The target is a HIT family protein from Fastidiosibacteraceae.

Target sequence: MTAFVLDKRLADSSSLIKDLGDVQLRLSNNALVTWFLIVPKVSVIEWFELDLEMQLRLNALINTLSRFLKEDLHVDKVNVATIGNVVSQMHIHVIGRKKDDFCWPDVVWGKSESQAYEAHQKDDLISSLLTLI

Starting nanobody, numbered sequentially along the chain: EVQLVESGGGVVQPGGSLRLSCAASGFELSTIPMYWYRQAAGIERELIASINGLGDPEYVDSVKGRFTISRDNSENTMYLQMNSLRAEDTGLYYCASRGGRSYRERLRGILYWGQGTLVTVSS

Backbone model:
Amino acid sequence: MTAFVLDKRLADSSSLIKDLGDVQLRLSNNALVTWFLIVPKVSVIEWFELDLEMQLRLNALINTLSRFLKEDLHVDKVNVATIGNVVSQMHIHVIGRKKDDFCWPDVVWGKSESQAYEAHQKDDLISSLLTLI
Amino acid sequence: EVQLVESGGGVVQPGGSLRLSCAASGFELSTIPMYWYRQAAGIERELIASINGLGDPEYVDSVKGRFTISRDNSENTMYLQMNSLRAEDTGLYYCASRGGRSYRERLRGILYWGQGTLVTVSS
Repeated sequence: MTAFVLDKRLADSSSLIKDLGDVQLRLSNNALVTWFLIVPKVSVIEWFELDLEMQLRLNALINTLSRFLKEDLHVDKVNVATIGNVVSQMHIHVIGRKKDDFCWPDVVWGKSESQAYEAHQKDDLISSLLTLI
Repeated sequence: EVQLVESGGGVVQPGGSLRLSCAASGFELSTIPMYWYRQAAGIERELIASINGLGDPEYVDSVKGRFTISRDNSENTMYLQMNSLRAEDTGLYYCASRGGRSYRERLRGILYWGQGTLVTVSS
């Protein structure tokens, strides 16, 4: 079996929350919104190319992240997308949006604004999510 | 109000089977970790099976291969299928959950508990 290699651009722009064996869950380094990345350990690049078992796995993870965003972090909306125009390696965005965030009602993709997490802020966020997985 | 109600306990011969249920109310158990504990007389409660928010089960060695944890999100109910029961499986079985707890309570490991259902394995 060929080892999975995370694209450097995803690795450099995010932090690992947890390796679930078949999927990596990551947090974008941009603290302006709570921005999760789900990276299945696959070589295919499009959602429809994923086998059904992986699609179901990713759906469960999307739902868990979305509930965490809504119920624990009290976001107004959750945005879910796969894009891949710059980084073609399969990854899914799950983003918490608030009506007072930096670019509401625009989507966050394509924006250049960013802010680093403070270490305690990031640690607290990750620890609270890990109580669900 | 969060409630967990166990059922399905009873008296069974060694080698027999039982299916325990844990009906949850006051929260939706999908995406929430759920647990089965058991307590034999004079012993502390021990965790025996868990299912995380993604549906991944874990078991202690003494029940692995014999017990199966599952959940039905549409019925808001968790199950424990217990096969090949042994005398040492006798005890009070509790379900527990982090559902309905704040994230700070979850970080502290604080759970809601059911009242327990008794399983007796004897000839």

All structures and binding effects here are computed estimates that await experimental confirmation.

The first mutant changes binder leucine 107 to phenylalanine in CDR3, where the leucine rests against target Ser127 and Thr131. Predicted affinity declines, and the starting design remains the parent sequence. The mutant cannot be placed reliably, though a rigid ring may fit poorly against this helix.

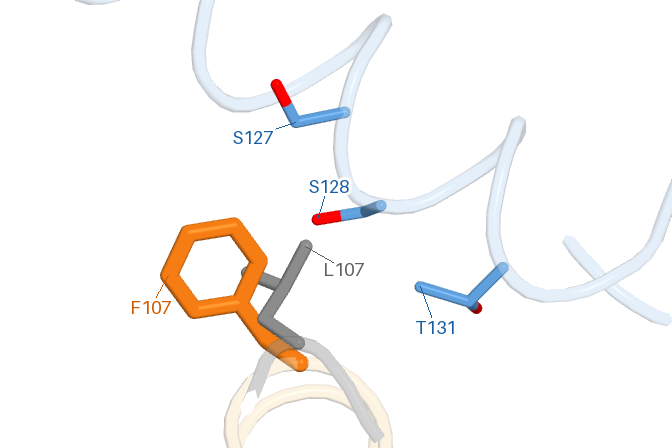
Leucine 107 to phenylalanine, with the old side chain gray, the new one orange, and target Ser127, Ser128 and Thr131 blue. These views use one predicted model apiece and draw its polar contacts as dashes; a bond that most other predictions lack is treated as absent in the text.

Aspartate 56 to proline replaces a CDR2 residue that forms a salt bridge with target Arg57. Computed binding shows a large decrease. No dependable pose emerges, but proline cannot pair with the arginine and may also distort the loop.

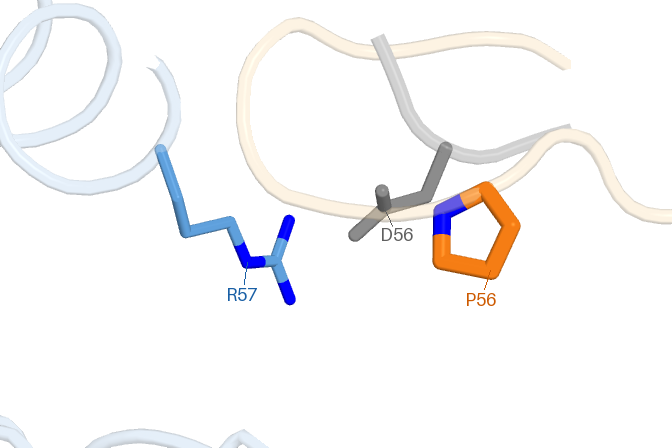
Aspartate 56 to proline, overlaid on the parent pose beside target Arg57.

Leucine 54 to aspartate alters a CDR2 side chain nestled among target Leu20, Leu61, Thr64 and Ile133. Modelled affinity falls sharply. The binding geometry is uncertain, although a charge would probably be costly in this largely hydrophobic patch.

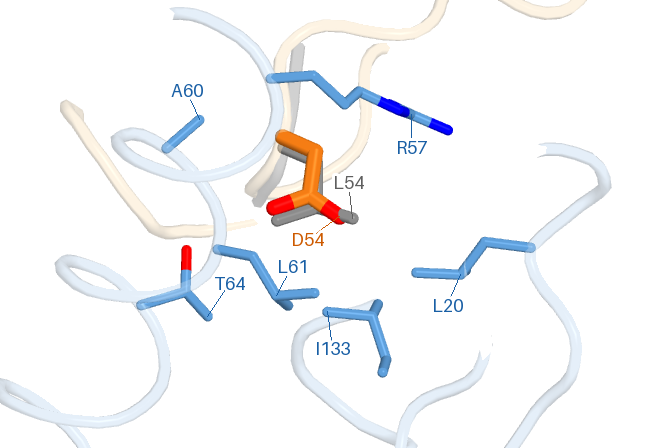
Leucine 54 to aspartate, overlaid on the parent pose near target Leu20, Leu61, Thr64 and Ile133.

Aspartate 56 to tryptophan puts an aromatic ring in place of the binder's partner for target Arg57. Predicted affinity is far down, with no reliable structure to inspect. Two very different replacements fare alike, which points to the missing negative charge.

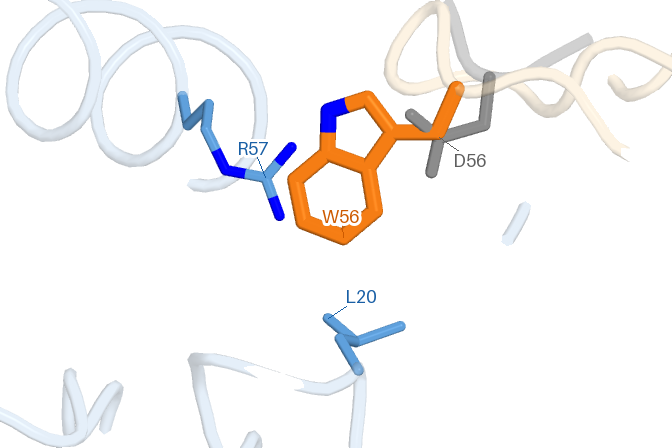
Aspartate 56 to tryptophan, with target Leu20 and Arg57.

Leucine 54 to glutamine returns to the binder's contact with target Leu20, Leu61, Thr64 and Ile133. The mutation is expected to lower affinity greatly. Placement is again uncertain, but since glutamine is neutral, polarity alone may be enough to upset this patch.

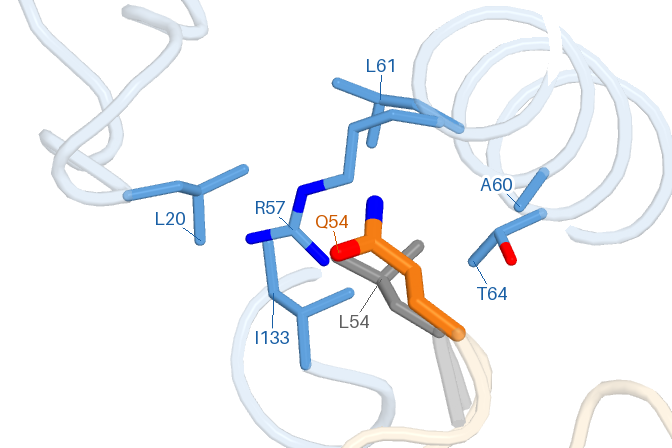
Leucine 54 to glutamine, overlaid on the parent pose near target Leu20, Leu61, Thr64 and Ile133.

Glycine 53 to valine adds a side chain where the CDR2 backbone hydrogen-bonds to target Thr64 and to the backbone of Leu132. Predicted association is favored over the parent sequence, and the mutation is carried forward. Val53 lies against target Ile133 and forms a backbone-to-backbone hydrogen bond with it. Binder Ile32, Pro33 and Leu54 gain contacts with target Leu132, Ile133 and Arg57, respectively, while binder Thr31 loses its contacts with Asn63 and Thr64 and its hydrogen bond to Arg67. Closer packing around the target's hydrophobic C-terminus seems to outweigh those losses.

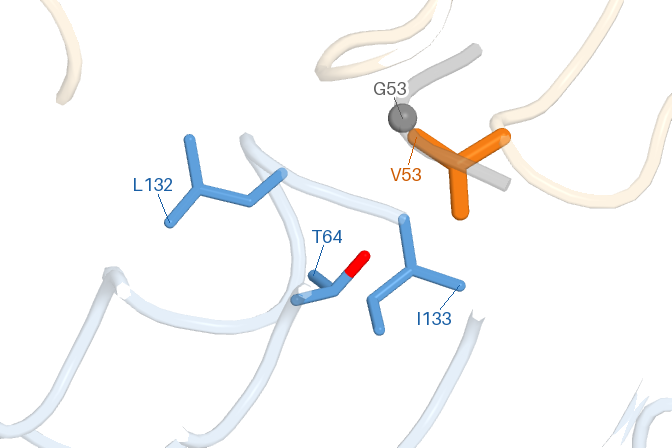
Glycine 53 to valine, with target Thr64, Leu132 and Ile133.

The next mutant combines threonine 31 to serine in CDR1 with tyrosine 103 to aspartate in CDR3. The threonine touches target Arg67, and the tyrosine touches Phe68, Asp72 and Ser128. Predicted affinity declines. Ser31 only grazes target Thr64 and Arg67, Asp103 hydrogen-bonds to target His74, and binder Arg106 loses its hydrogen bond to Thr131. An acid may be unwelcome near target Asp72, but the two mutations cannot be judged separately.

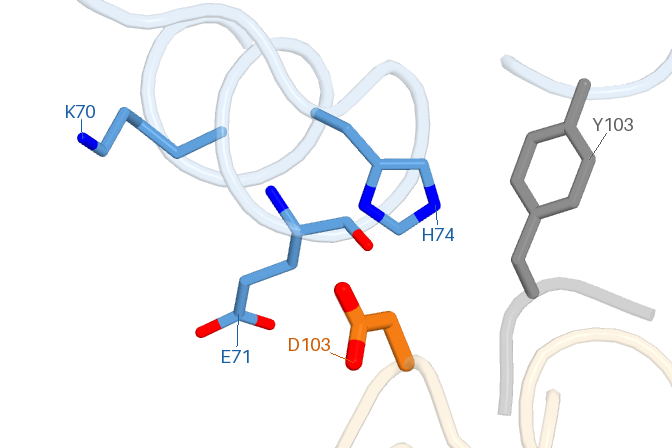
Tyrosine 103 to aspartate, with the parent overlaid on the mutant pose near target Lys70, Glu71 and His74.

Aspartate 56 to glutamine and leucine 107 to glutamine together alter the salt bridge to target Arg57 and the packing against Ser127 and Ser128. Computed binding decreases steeply, and no trustworthy pose results. The loss agrees with the other replacements of binder Asp56, though Gln107 may contribute.

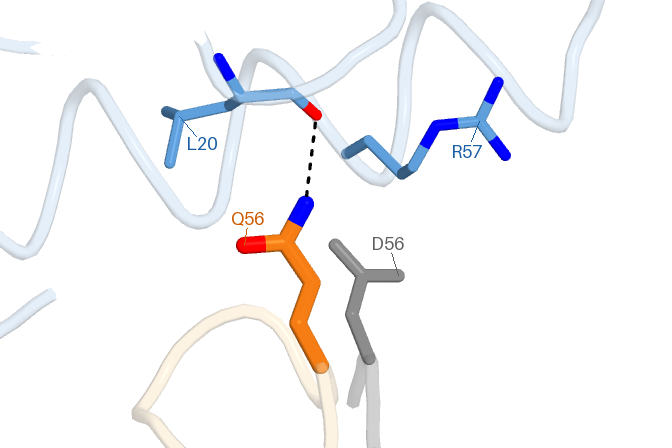
Aspartate 56 to glutamine, with target Leu20 and Arg57.

Valine 53 to isoleucine is paired with leucine 107 to arginine. The valine holds target Ile133, while the leucine meets Ser127 and Ser128. Modelled affinity stays about where it was, and the parent sequence is retained. Ile53 trades target Ile133 for Leu61, and Arg107 forms a salt bridge with target Asp124 and a hydrogen bond to Ser128. Binder Tyr103 gains a hydrogen bond to Ser128 as Arg106 loses one to Thr131, so gains and losses may cancel.

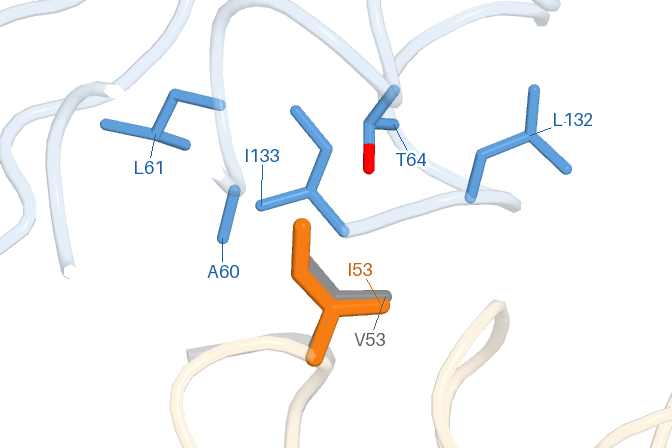
Valine 53 to isoleucine, with target Leu61, Thr64, Leu132 and Ile133.

Leucine 54 to isoleucine reshapes a binder side chain that now touches target Leu20, Arg57 and Leu61. Predicted affinity is down. Ile54 keeps the first two contacts and adds a backbone hydrogen bond to Arg57, and binder Glu28 gains a salt bridge with target Arg67. The Leu61 contact disappears, however, suggesting that leucine's shape matters along with its hydrophobicity.

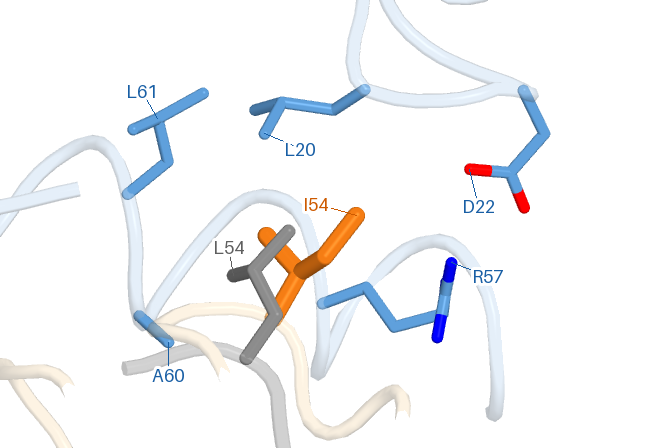
Leucine 54 to isoleucine, with target Leu20, Arg57 and Leu61.

Threonine 31 to arginine lengthens the CDR1 residue that leans on target Arg67. It is expected to raise affinity, and it joins the parent sequence. Arg31 also lies against Arg67, bringing two positive charges close together, so the contacts do not explain the gain.

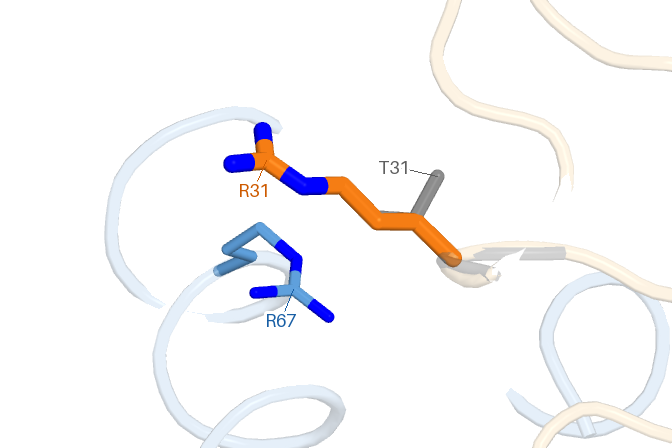
Threonine 31 to arginine, with target Arg67.

Arginine 31 to proline replaces that same neighbor of target Arg67. Predicted association is disfavored relative to the parent sequence. Pro31 makes only glancing contact with target Ala60, Thr64 and Leu132. Despite some gains elsewhere, binder Ile32 loses target Leu132 and binder Leu54 loses Leu61, which may account for the decline.

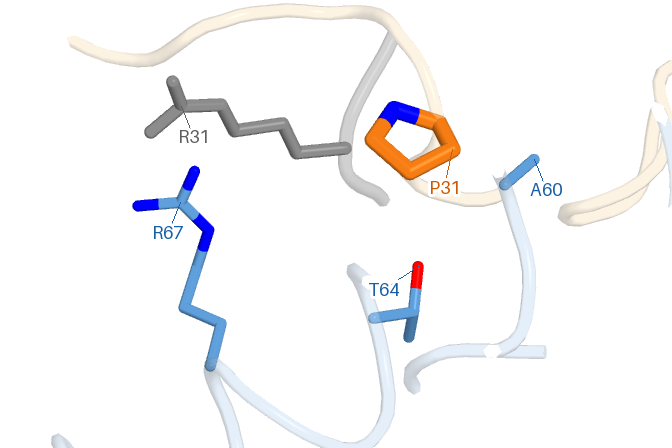
Arginine 31 to proline, with target Ala60, Thr64 and Arg67.

Arginine 31 to tyrosine makes the binder's contact with target Arg67 aromatic. Computed affinity declines. Tyr31 touches target Asn63 and Arg67, and its backbone hydrogen-bonds to Thr64. Other contacts form too, but they may not repay the loss of binder Val53's backbone bond to Ile133 and of Leu54's contact with target Leu61.

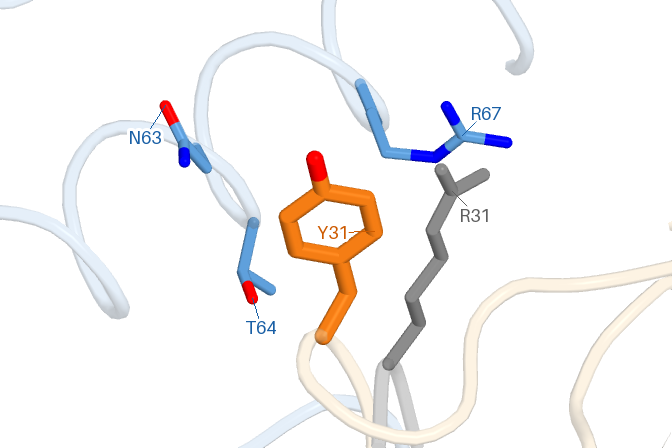
Arginine 31 to tyrosine, with target Asn63, Thr64 and Arg67.

Arginine 98 to proline changes a CDR3 residue resting on target Thr131. Predicted binding increases, and the mutation is kept. Pro98 itself scarcely reaches Thr131, but binder Tyr103 and Arg106 gain hydrogen bonds to target Ser128, and binder Leu107 reaches Asp124. Proline probably acts indirectly, by holding the loop in a shape that suits this helix.

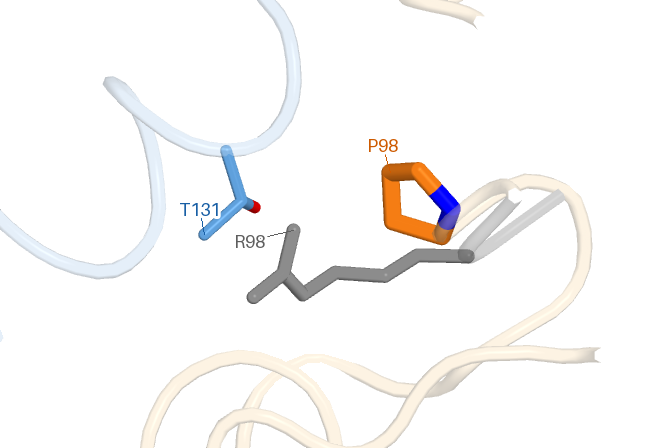
Arginine 98 to proline, with target Thr131.

Isoleucine 32 to tyrosine in CDR1 comes with tyrosine 103 to arginine in CDR3. Ile32 touches target Leu132, while Tyr103 lies against target Phe68, Asp72 and Ser128 and hydrogen-bonds with Leu125 and Ser128. Modelled affinity rises, and both mutations enter the parent sequence. Tyr32 keeps the Leu132 contact, Arg103 meets target Asp72 and Leu73 and hydrogen-bonds to Ser128, and binder Leu54 picks up Leu20. A positive charge near Asp72 plausibly helps, although neither mutation can be credited alone.

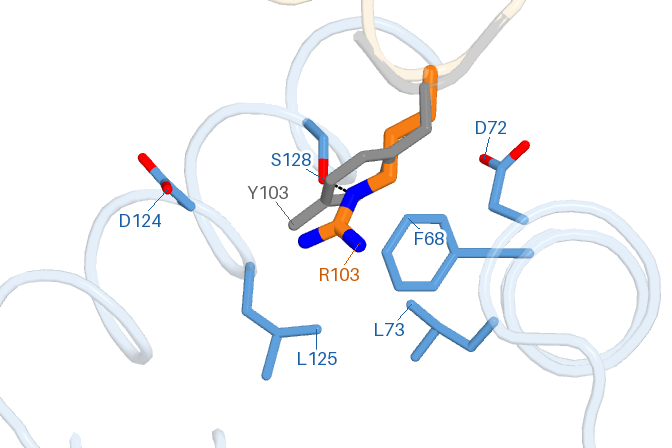
Tyrosine 103 to arginine, with target Phe68, Asp72, Leu73 and Ser128.

Arginine 103 to isoleucine is combined with arginine 106 to lysine. Binder Arg103 contacts target Asp72, Leu73 and Ser128, while Arg106 forms a salt bridge with Asp72, hydrogen-bonds to Ser128 and Thr131, and touches Leu132. Predicted affinity is far down. Ile103 touches only Ser128, and Lys106 keeps the salt bridge and packing but loses the hydrogen bonds. Arginine's reach and hydrogen bonding appear important at one or both positions.

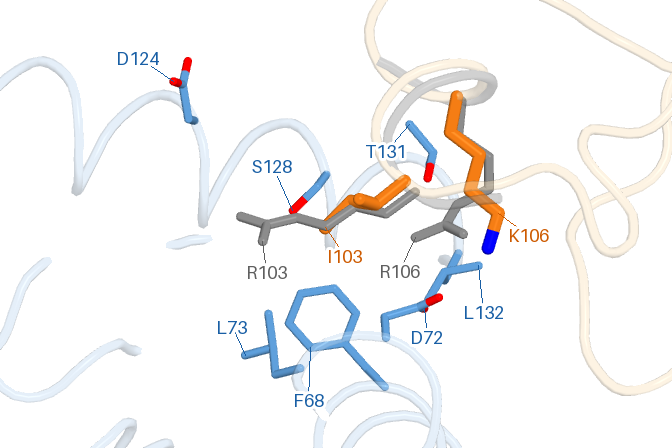
Arginine 103 to isoleucine and arginine 106 to lysine, with target Asp72, Leu73, Ser128, Thr131 and Leu132.

Valine 53 to tyrosine enlarges the CDR2 residue that holds target Ile133 through packing and a backbone hydrogen bond. The mutation is expected to lower affinity substantially. Tyr53 spreads across target Ala60, Leu61, Thr64 and Ile133, but the backbone bond is gone. Binder Pro33 loses Ile133, and binder Leu54 loses Leu20 and Leu61, so the ring probably crowds out its neighbors.

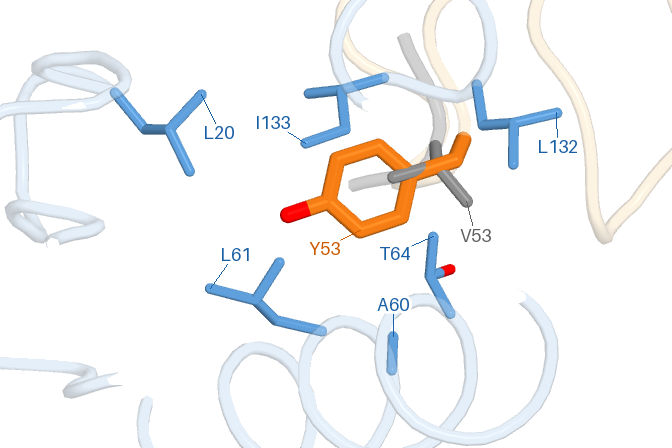
Valine 53 to tyrosine, with target Leu20, Ala60, Leu61, Thr64 and Ile133.

The best design overall carries threonine 31 to arginine, isoleucine 32 to tyrosine, glycine 53 to valine, arginine 98 to proline and tyrosine 103 to arginine. Its predicted binding is far better than that of the starting nanobody, and its interface is modelled with confidence.

Final sequence: EVQLVESGGGVVQPGGSLRLSCAASGFELSRYPMYWYRQAAGIERELIASINVLGDPEYVDSVKGRFTISRDNSENTMYLQMNSLRAEDTGLYYCASPGGRSRRERLRGILYWGQGTLVTVSS

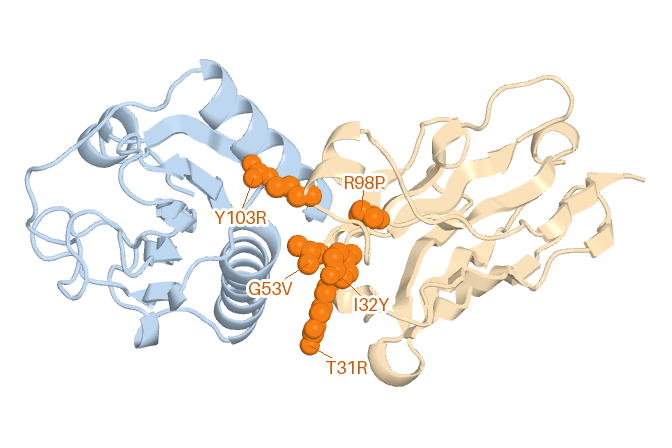
The final complex, with the target pale blue, the binder pale orange and the side chains that differ from the start as orange spheres.

Against this target, the predictions favor a binder that covers the hydrophobic surface of Leu20, Leu61, Leu132 and Ile133 while forming salt bridges with Arg57 and Asp72. In the binder's CDR2, that means a compact valine at 53, leucine at 54 and aspartate at 56. In CDR1, Tyr32 and Pro33 cover the target's C-terminus, and arginine is preferred at 31 for reasons that remain unclear. In CDR3, the predictions favor proline at 98, probably for loop shape, and long, positive hydrogen-bond donors at 103 and 106, best supplied by a pair of arginines. Leucine serves at 107, where arginine is also tolerated alongside Ile53.

The binder changes they disfavor are polar residues or isoleucine at 54, loss of the acid at 56, tyrosine at 53, phenylalanine at 107, and proline or tyrosine in place of Arg31. Aspartate or isoleucine at 103 and lysine at 106 also warrant caution, though each appears only in a double mutant. Added contacts do not assure better predicted binding, particularly when binder Leu54 loses touch with target Leu61.